# Side-chain swaps in a nanobody against a DUF447 protein

The starting design was a nanobody (VHH) that could not be placed with any confidence on its target, a DUF447 domain-containing protein from Planctomycetota. Nothing here was measured: every structure and every effect on binding is a computed prediction.

Target sequence: MLSRMPQMILEGLVTTCGKSDTMHVAAMGPQVLEQAIHSGVIESLVLRPFASSQTARNLARVPAGVFHLSDDVLLLAQIVTATLASPPACQPATLVPGWVLENVCHSYEFTIESVDTSLPRTRLLARVVAEHEGRPFIGFNRARHAVVEGSILVTRLHILGVDEVAHRLQELFELVEKTGGSREHEAFALLKARVAQSASCSRGE

Starting nanobody: DVQLQASGGGSVQAGGSLRLSCVASQNINSFNFMGWYRQVPGSQRERVALIYKDDTFYAGSVEGRFTISRDNAKNSIYLQMNNLKPEDSAVYYCRAFSKRNYWGQGTQVTVSS

In silico complex, binder last:
């Protein structure tokens, strides 16, 4: 039913429970009803993690987590490139097992209500059970959007290939150059380095 | 509808122990999560401990001192609280969740220094 209504994708970060109550953080772009975004009342999310991902394994074991809206694209880039030196600052979630990241714009605690395996990608219908306001979202910035797009490309290196992703990153760099601050430049550099690292490893194996 | 009956609160000196009990009106295997929360007046409810299947989850402030457990035969969960501190004083609530939240009535825990 929800999949037949107009939907948008919100890009953000999801935290899930690992073994021994450890926090796992991953990039996630859940589908959200367009009317929910317009009204500002988000009650459900449709998650589509890759079946082999740690996020999918964590949600299968403990069907709960927290989805975050954030404009911190450096953190996003650090997560997708696996270059984060220590876990990001967080607090325990209020209603679900899990963790709410600090310094985000908004967060949604959720539980998995149902799993739909009838499509090529598994779909997890999540019900929002709590939410938390954070710091204000300041507005659009083209460099931040370039980092978001570049992060998505990096997560798809094995699908798109190194040459395609490197080409796409080069096209996006103009936006970072023209409109980015130091954090956006650092984030984009991490993405470029990750692609270069992948090219070296694939030649060695 | 699910009813949860919490008990075992009371007053204790710092360093002491208490055991909270929560009895559910139906089979506790039907819930996704069960656990304990606490609230000090003027604050939000704080997650203390949760249990799901064989996995347990604790707030950092109580890890190593509190233990959540369940007894399926008695439809109950428990919270063993050891080495209690004055900052553990609160009303403790048990919770069960499936498609909606069910909360027990609170039981007061008071720890004197």
């Amino acid at each position: 039913m929800l999949s037949r209504m107009p939907q948008m994708i919100l890009e953000g970060l999801v935290t899930t429970c690992g073994k021994s109550d450890t926090m796992h953080v991953a990039a996630m772009g859940p589908q959200v009803l367009e009317q929910a975004i317009h009204s500002g009342v988000i009650e459900s999310l449709v998650l589509r993690p890759f079946a082999s991902s740690q996020t999918a394994r964590n949600l299968a074991r403990v069907p709960a987590g927290v989805f975050h809206l954030s404009d911190d694209v450096l953190l996003l880039a650090q997560i997708v490139t696996a270059t984060l030196a220590s876990p990001p600052a967080c607090q325990p979630a209020t209603l679900v097992p899990g963790w709410v990241l600090e310094n985000v714009c908004h967060s949604y605690e959720f539980t998995i209500e149902s799993v739909d395996t009838s499509l090529p990608r598994t779909r997890l219908l999540a019900r929002v059970v709590a939410e938390h306001e954070g710091r204000p979202f300041i507005g659009f910035n083209r460099a931040r959007h370039a980092v978001v797009e570049g992060s998505i490309l990096v997560t798809r290196l094995h699908i798109l290939g190194v040459d395609e992703v490197a080409h796409r990153l080069q096209e996006l760099f103009e936006l970072v150059e023209k409109t980015g601050g130091s954090r956006e430049h650092e984030a984009f550099a991490l993405l470029k380095a990750r692609v270069a690292q992948s090219a070296s490893c694939s030649r060695g194996e | 509808d699910v009813q949860l009956q919490a008990s075992g609160g009371g007053s204790v000196q710092a360093g002491g122990s208490l055991r909270l009990s929560c009895v559910a009106s139906q089979n506790i295997n039907s819930f996704n999560f069960m656990g304990w929360y606490r609230q000090v007046p003027g604050s939000q409810r704080e997650r203390v401990a949760l249990i799901y299947k064989d996995d347990t989850f604790y707030a950092g402030s109580v890890e190593g001192r509190f233990t959540i457990s369940r007894d399926n035969a008695k439809n109950s969960i428990y919270l063993q609280m050891n080495n209690l501190k004055p900052e553990d004083s609160a009303v403790y609530y048990c919770r069960a969740f499936s498609k909606r939240n069910y909360w027990g009535q609170g039981t007061q825990v008071t720890v004197s220094s």

Residues are numbered sequentially along each chain, not by an antibody scheme. Each round applied swaps to the current lead, meaning the best design so far, and was judged against it.

## Round 1: S30T and D55T

S30T in CDR1 and D55T in CDR2 were together predicted to impair binding. One added a methyl group and the other removed a negative charge. Neither design had a reliable pose, so contacts could not explain the result, and the starting design remained the current lead.

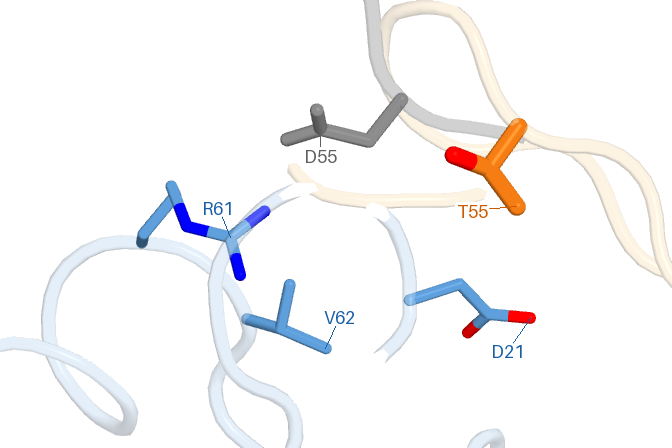
D55T, with the old side chain in gray, the new one in orange, and target Asp21, Arg61 and Val62 in blue. In every panel, a dashed line is a polar contact in that particular model; the text follows the consensus of the predictions, so the two can differ.

## Round 2: F57Y and R95H

Pairing F57Y in CDR2 with R95H in CDR3 was predicted to be deleterious. An aromatic ring gained a hydroxyl, and a long cation became a shorter, mostly neutral ring. With the placement still uncertain, no contact could be blamed. Both swaps were dropped.

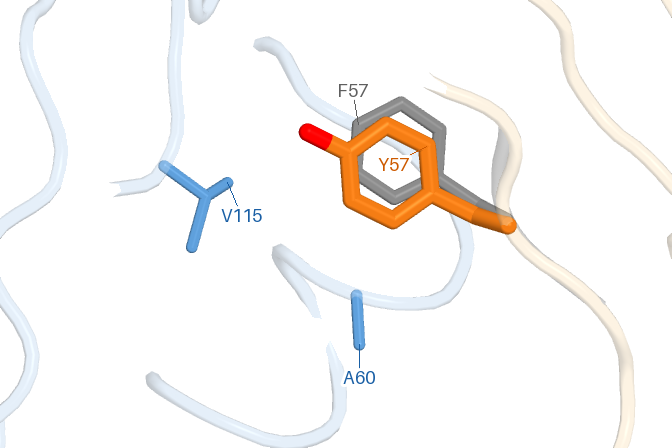
F57Y near target Ala60 and Val115, with the old binder laid onto the new pose.

## Round 3: F97D

The CDR3 swap F97D was predicted to improve binding greatly. Whereas the Phe97 design had no dependable placement, the nanobody now took up a defined pose. Its Asp97 packed against target Thr111, hydrogen-bonded to it, and formed a salt bridge with target Arg127.

These two strand residues offer a hydroxyl and a positive charge, which probably suited a small carboxylate much better than a nonpolar ring. The variant became the current lead.

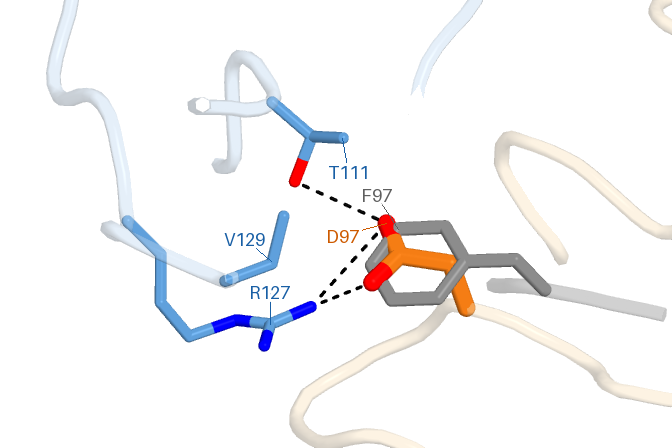
F97D with target Thr111, Arg127 and Val129.

## Round 4: N32L and R100G

N32L in CDR1, made with R100G in CDR3, was predicted to be beneficial. Binder Asn32 had hydrogen-bonded to the backbone of target Ile112, while Leu32 only grazed target Pro63, Thr111 and Ile112. Binder position 100 stayed in marginal contact with target Arg127, but the backbones of binder Ser98 and Lys99 lost their hydrogen bonds to that arginine.

The contacts did not explain the gain. Removing a positive charge near target Arg127 may have helped, though neither swap was tested alone. Both were carried forward with F97D in the current lead.

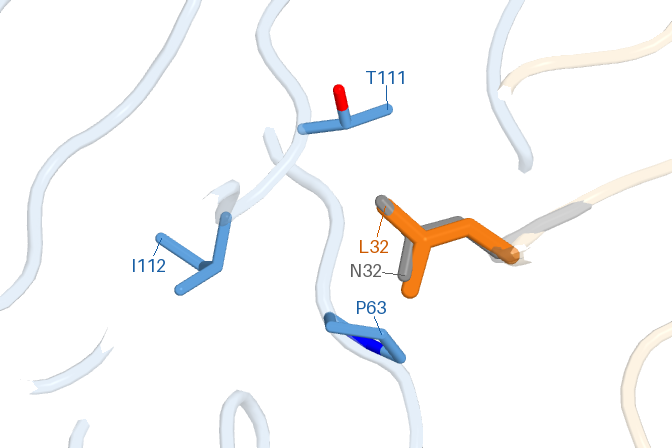
N32L with target Pro63, Thr111 and Ile112.

## Round 5: L32F and L50M

Combining L32F with the CDR2 swap L50M was predicted to impair binding severely. Binder Phe32 traded leucine's light contacts for packing against target Glu113. Binder Met50 kept the contacts of Leu50 with target Val96 and Pro97 and also reached target Leu95.

More contact evidently did not mean a better fit. A phenyl ring is a poor partner for a carboxylate, and flexible methionine is costly to hold still, so either swap could have been responsible. Neither was kept.

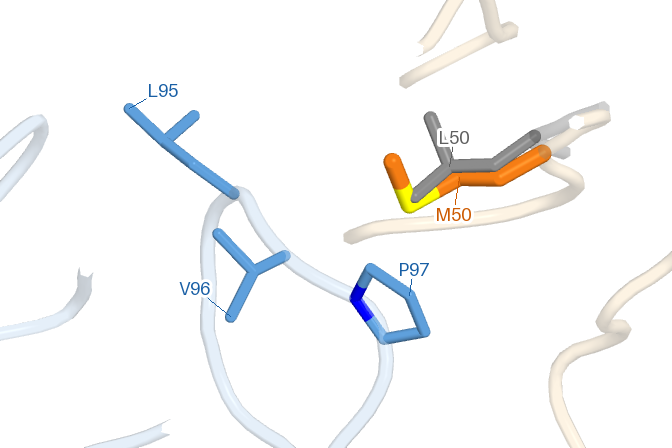
L50M beside target Leu95, Val96 and Pro97.

## Round 6: L50Y

On its own, L50Y was predicted to be strongly deleterious. Binder Leu50 had rested against target Val96 and Pro97, but with tyrosine there the nanobody no longer had a reliable pose. The space against this target loop was probably too tight for a large, rigid ring. Leucine stayed.

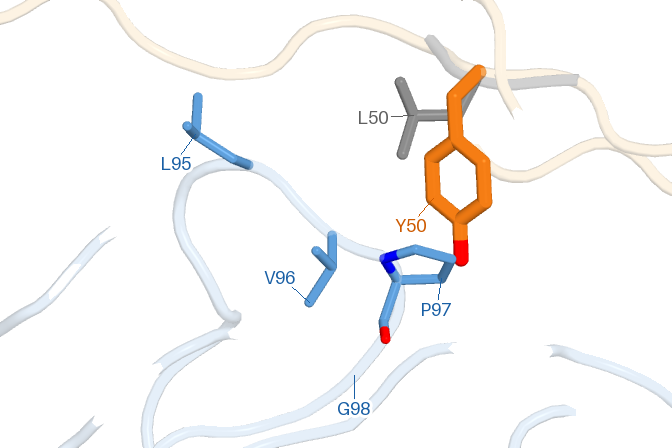
L50Y laid onto the earlier design's pose, with target Leu95, Val96, Pro97 and Gly98.

## Round 7: K99D

The CDR3 charge reversal K99D was predicted to impair binding. Binder Lys99 had brushed target Glu113 and Arg127, whereas Asp99 made no lasting contact. An acid might have looked attractive near the arginine, but it formed no salt bridge and may have been repelled by the glutamate. The current lead was unchanged.

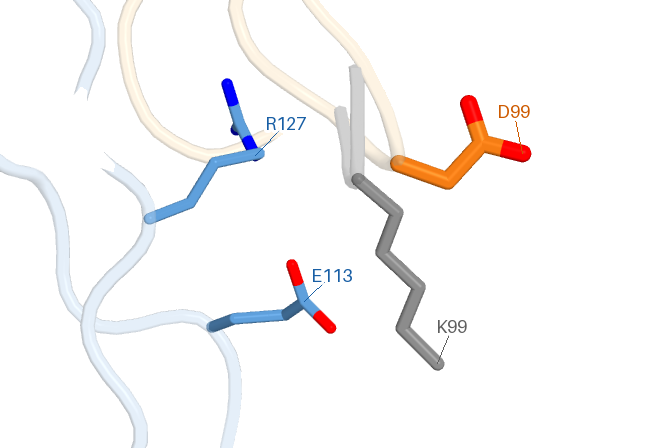
K99D with target Glu113 and Arg127.

## Round 8: Y52L and G100R

Y52L in CDR2, together with the reversion G100R, was predicted to be highly deleterious. Binder Tyr52 had packed against target Pro63, and Leu52 met target Val62 instead. Binder Phe33 also lost its packing with target Val62, Pro63 and Ala64.

Binder Arg100, like the glycine, only skimmed target Arg127, although the backbone hydrogen bonds from binder Ser98 and Lys99 to that residue returned. They apparently could not offset the lost packing, and the pair was discarded.

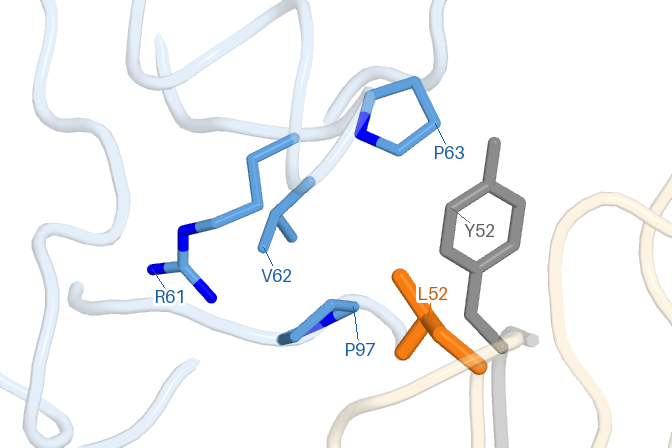
Y52L among target Arg61, Val62, Pro63 and Pro97.

## Round 9: G100M and N101I

The adjacent CDR3 swaps G100M and N101I were predicted to impair binding sharply. Binder Gly100 and Asn101 had made only glancing contact with target Arg127, yet the variant could not be placed confidently. Bulkier, nonpolar side chains may have disturbed the loop that presented binder Asp97. Neither swap was adopted.

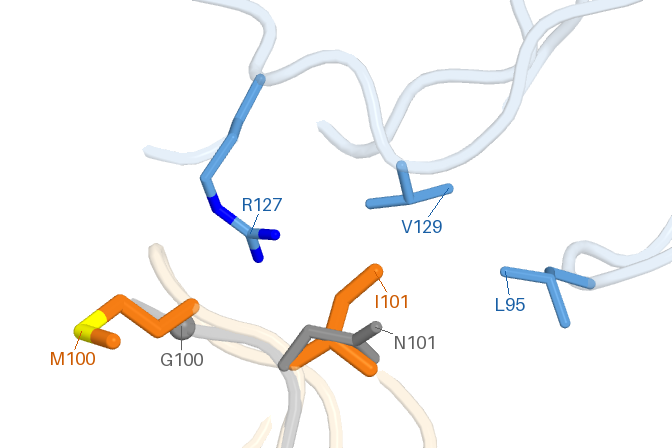
N101I and G100M laid onto the earlier design's pose, with target Leu95, Arg127 and Val129.

## Round 10: K99H and N101Y

K99H with N101Y was predicted to be strongly deleterious. Binder His99 kept lysine's faint contact with target Glu113 but not with target Arg127, while binder Tyr101 packed against that arginine, which asparagine had only grazed.

Elsewhere, binder Arg95 lost its packing on target Leu95 and its hydrogen bond to that residue's backbone, and binder Asp97 lost its hydrogen bond to target Thr111. The new contact seemed to come at the cost of more valuable ones, and the current lead stood.

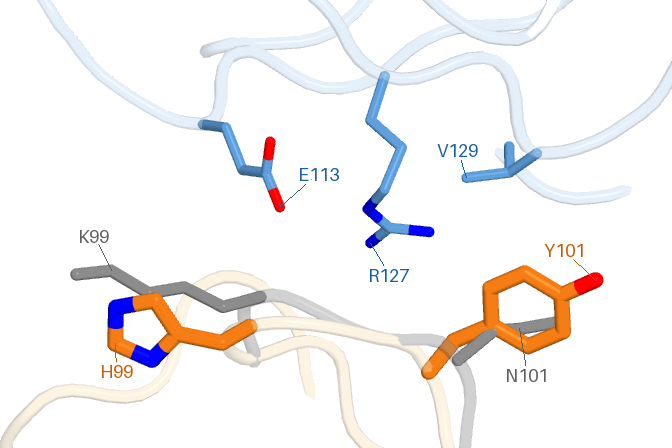
N101Y and K99H with target Glu113, Arg127 and Val129.

## Round 11: Y52L and K53R

In CDR2, Y52L and K53R were jointly predicted to impair binding greatly. Binder Leu52 packed against target Pro63 as tyrosine had, and neither residue at binder position 53 held a steady contact. Binder Leu32 gained packing with target Pro63 and Thr111, and the backbone of binder Ser98 bonded to target Arg127.

However, binder Phe33 again came away from target Val62, Pro63 and Ala64. Both variants containing Y52L shared this loss, suggesting that Tyr52 helped position Phe33, though the swap was never isolated. The pair was set aside.

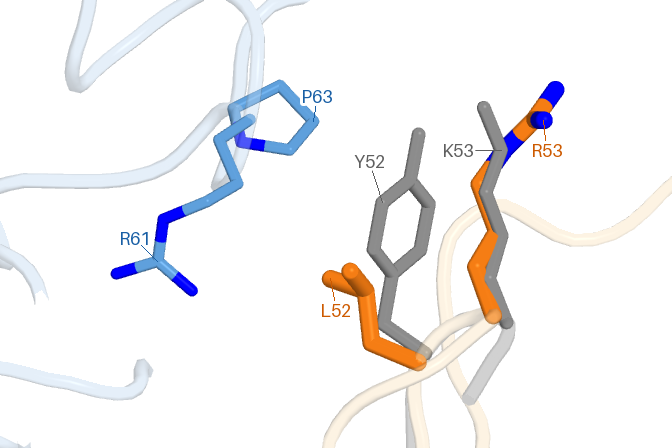
Y52L and K53R with target Arg61 and Pro63.

## Round 12: L32F and D55T

L32F alongside D55T was predicted to be deleterious. In place of leucine's light contacts, binder Phe32 lay against target Ile112 and Glu113. Binder Asp55 had formed a salt bridge with target Arg61, whereas Thr55 found no stable partner. Losing that charge pair was a plausible cause, although the phenylalanine may have contributed. Both swaps were dropped.

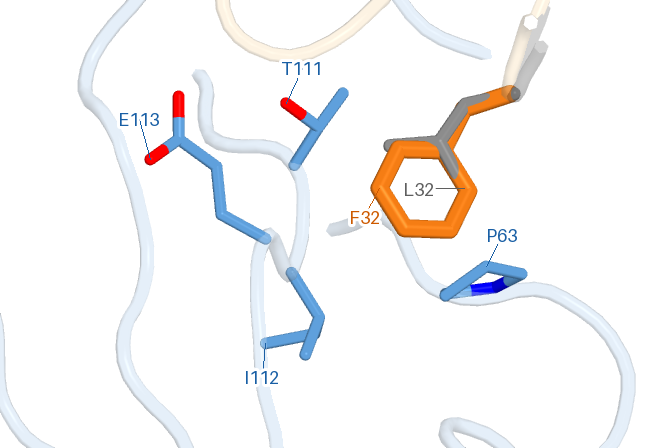
L32F with target Pro63, Thr111, Ile112 and Glu113.

## Round 13: L32V and R95M

Together, L32V and R95M were predicted to impair binding severely. Binder Leu32 had touched the target only lightly, while binder Arg95 had packed against target Leu95 and hydrogen-bonded to its backbone. The variant had no trustworthy pose and was rejected. Methionine's side chain cannot donate that bond, making R95M the likelier, but unproven, cause.

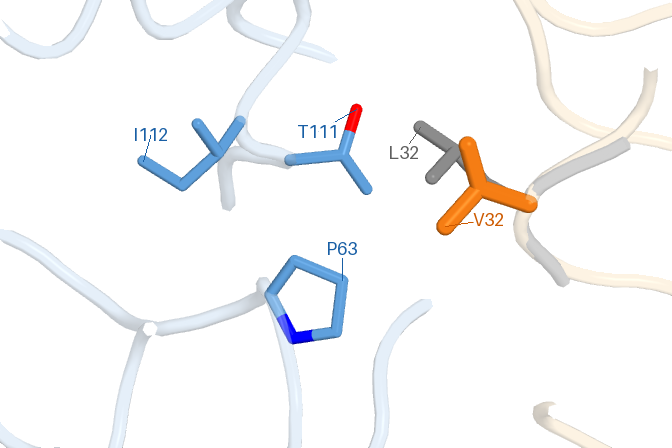
L32V laid onto the earlier design's pose, with target Pro63, Thr111 and Ile112.

## Round 14: R95V

The single swap R95V was predicted to be highly deleterious. Replacing binder Arg95 was enough to leave the nanobody without a defined placement. Valine has neither the reach nor the donor groups of arginine, so it presumably could not hold target Leu95 in the same way. Arginine was retained.

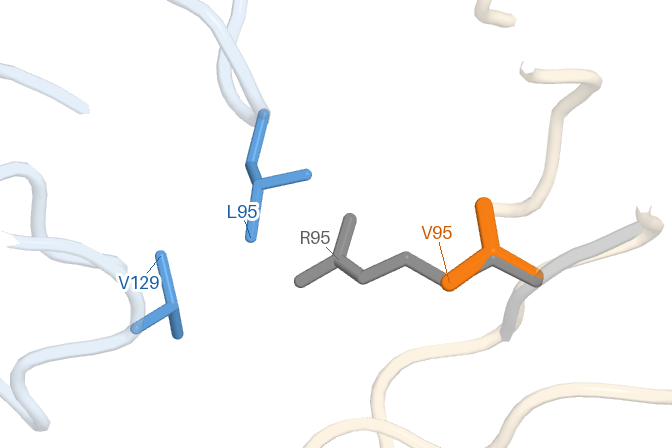
R95V laid onto the earlier design's pose, with target Leu95 and Val129.

## Round 15: F57L

F57L was predicted to impair binding by a large margin. Binder Phe57 had spanned target Val62 and Pro97, but Leu57 reached only the proline, and binder Leu50 lost its packing with target Val96. The broad ring probably bridged the two target loops and supported nearby packing in a way leucine could not. The current lead kept its phenylalanine.

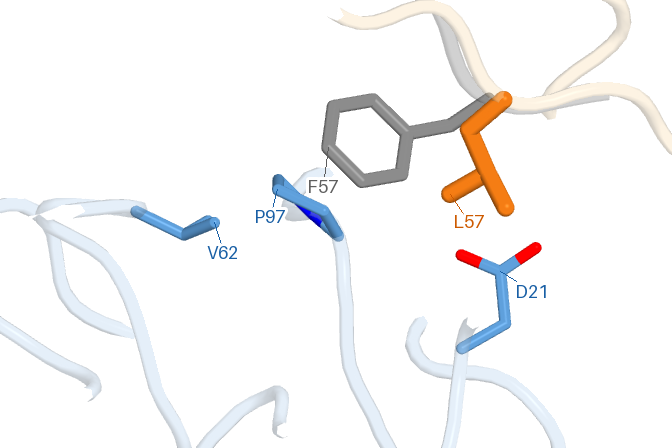
F57L with target Asp21, Val62 and Pro97.

## Round 16: R95H

Tried alone, R95H was predicted to be deleterious. Arginine's hydrogen bond and packing at target Leu95 disappeared, binder His95 made no persistent contact, and binder Asp97 stopped packing against target Thr111. The setback was smaller than with valine, but histidine too seemed to lack the necessary reach, and it was not kept.

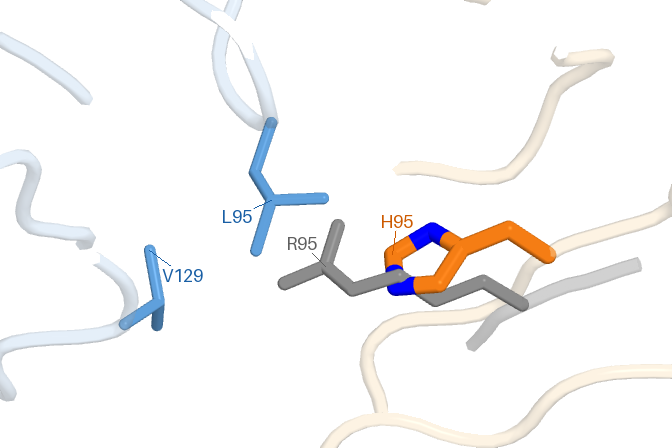
R95H with target Leu95 and Val129.

## Round 17: L50P and G100P

The proline swaps L50P and G100P were predicted to impair binding greatly. Binder Pro50 merely brushed target Pro97, giving up leucine's packing there and on target Val96. Binder Pro100 lost glycine's slight contact with target Arg127, and binder Asp97 no longer packed against target Thr111.

New contacts did not compensate: binder Leu32 and Lys99 packed against target Thr111 and Arg127, respectively, and binder Arg47 hydrogen-bonded to the backbone of target Gly98. Proline may have distorted the backbone at either site, and the variant was discarded.

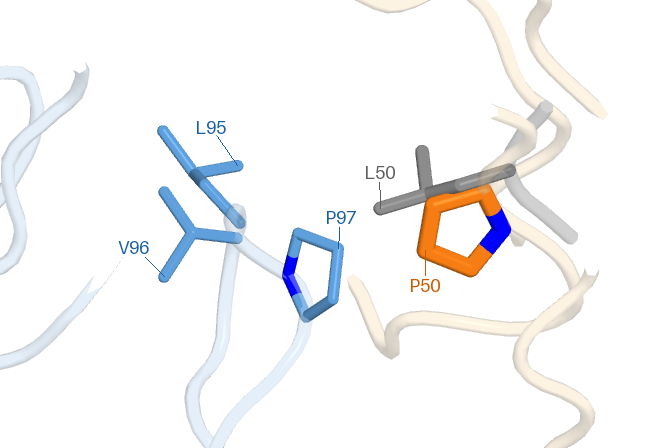
L50P beside target Leu95, Val96 and Pro97.

## The final design: N32L, F97D and R100G

The best design was the one from round 4. It had a confidently modelled interface and was predicted to bind far better than the starting nanobody.

Final nanobody: DVQLQASGGGSVQAGGSLRLSCVASQNINSFLFMGWYRQVPGSQRERVALIYKDDTFYAGSVEGRFTISRDNAKNSIYLQMNNLKPEDSAVYYCRADSKGNYWGQGTQVTVSS

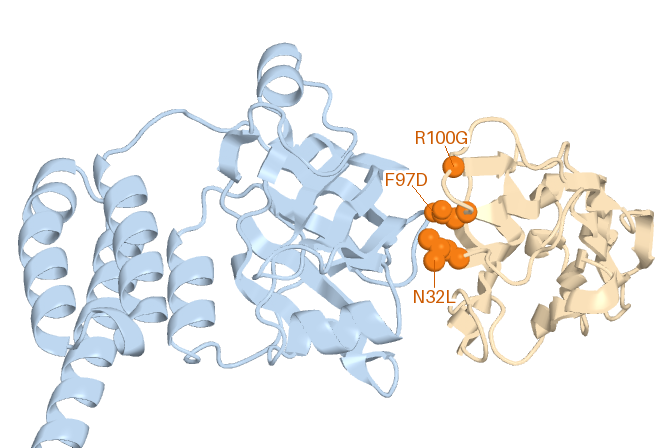
The whole final complex, with the target in pale blue, the binder in pale orange, and the side chains that differ from the start as orange spheres.

## What this target wants from a binder

The predictions favored a hydrophobic center against two target loops. Binder Phe33 covered target Val62, Pro63, Ala64 and Pro97, as well as Thr111 on a strand. Around it, the preferred binder residues were aromatic Tyr52 on target Pro63, aromatic Phe57 across target Val62 and Pro97, and compact, aliphatic Leu50 on target Val96 and Pro97. The binder's framework residues Tyr37 and Trp103 packed against target Leu95, with Tyr37 also bonding to its backbone. Like Phe33, these two were never varied.

Around that center, the predictions favored matched polar groups. The clearest were a small acid at binder position 97, facing target Thr111 and Arg127, and the long donor side chain of binder Arg95, reaching the backbone of target Leu95. Binder Asp55, paired with target Arg61, was also favored, as were binder Leu32 and Gly100, though that evidence came only from combined swaps.

On the binder, the predictions argued against shortening Arg95, replacing Leu50, trading the ring at 52 or 57 for leucine, or putting aspartate at 99. Less certainly, they disfavored phenylalanine at 32 and bulk at 100 and 101. Extra contacts at the rim did not make up for disturbing the central ones.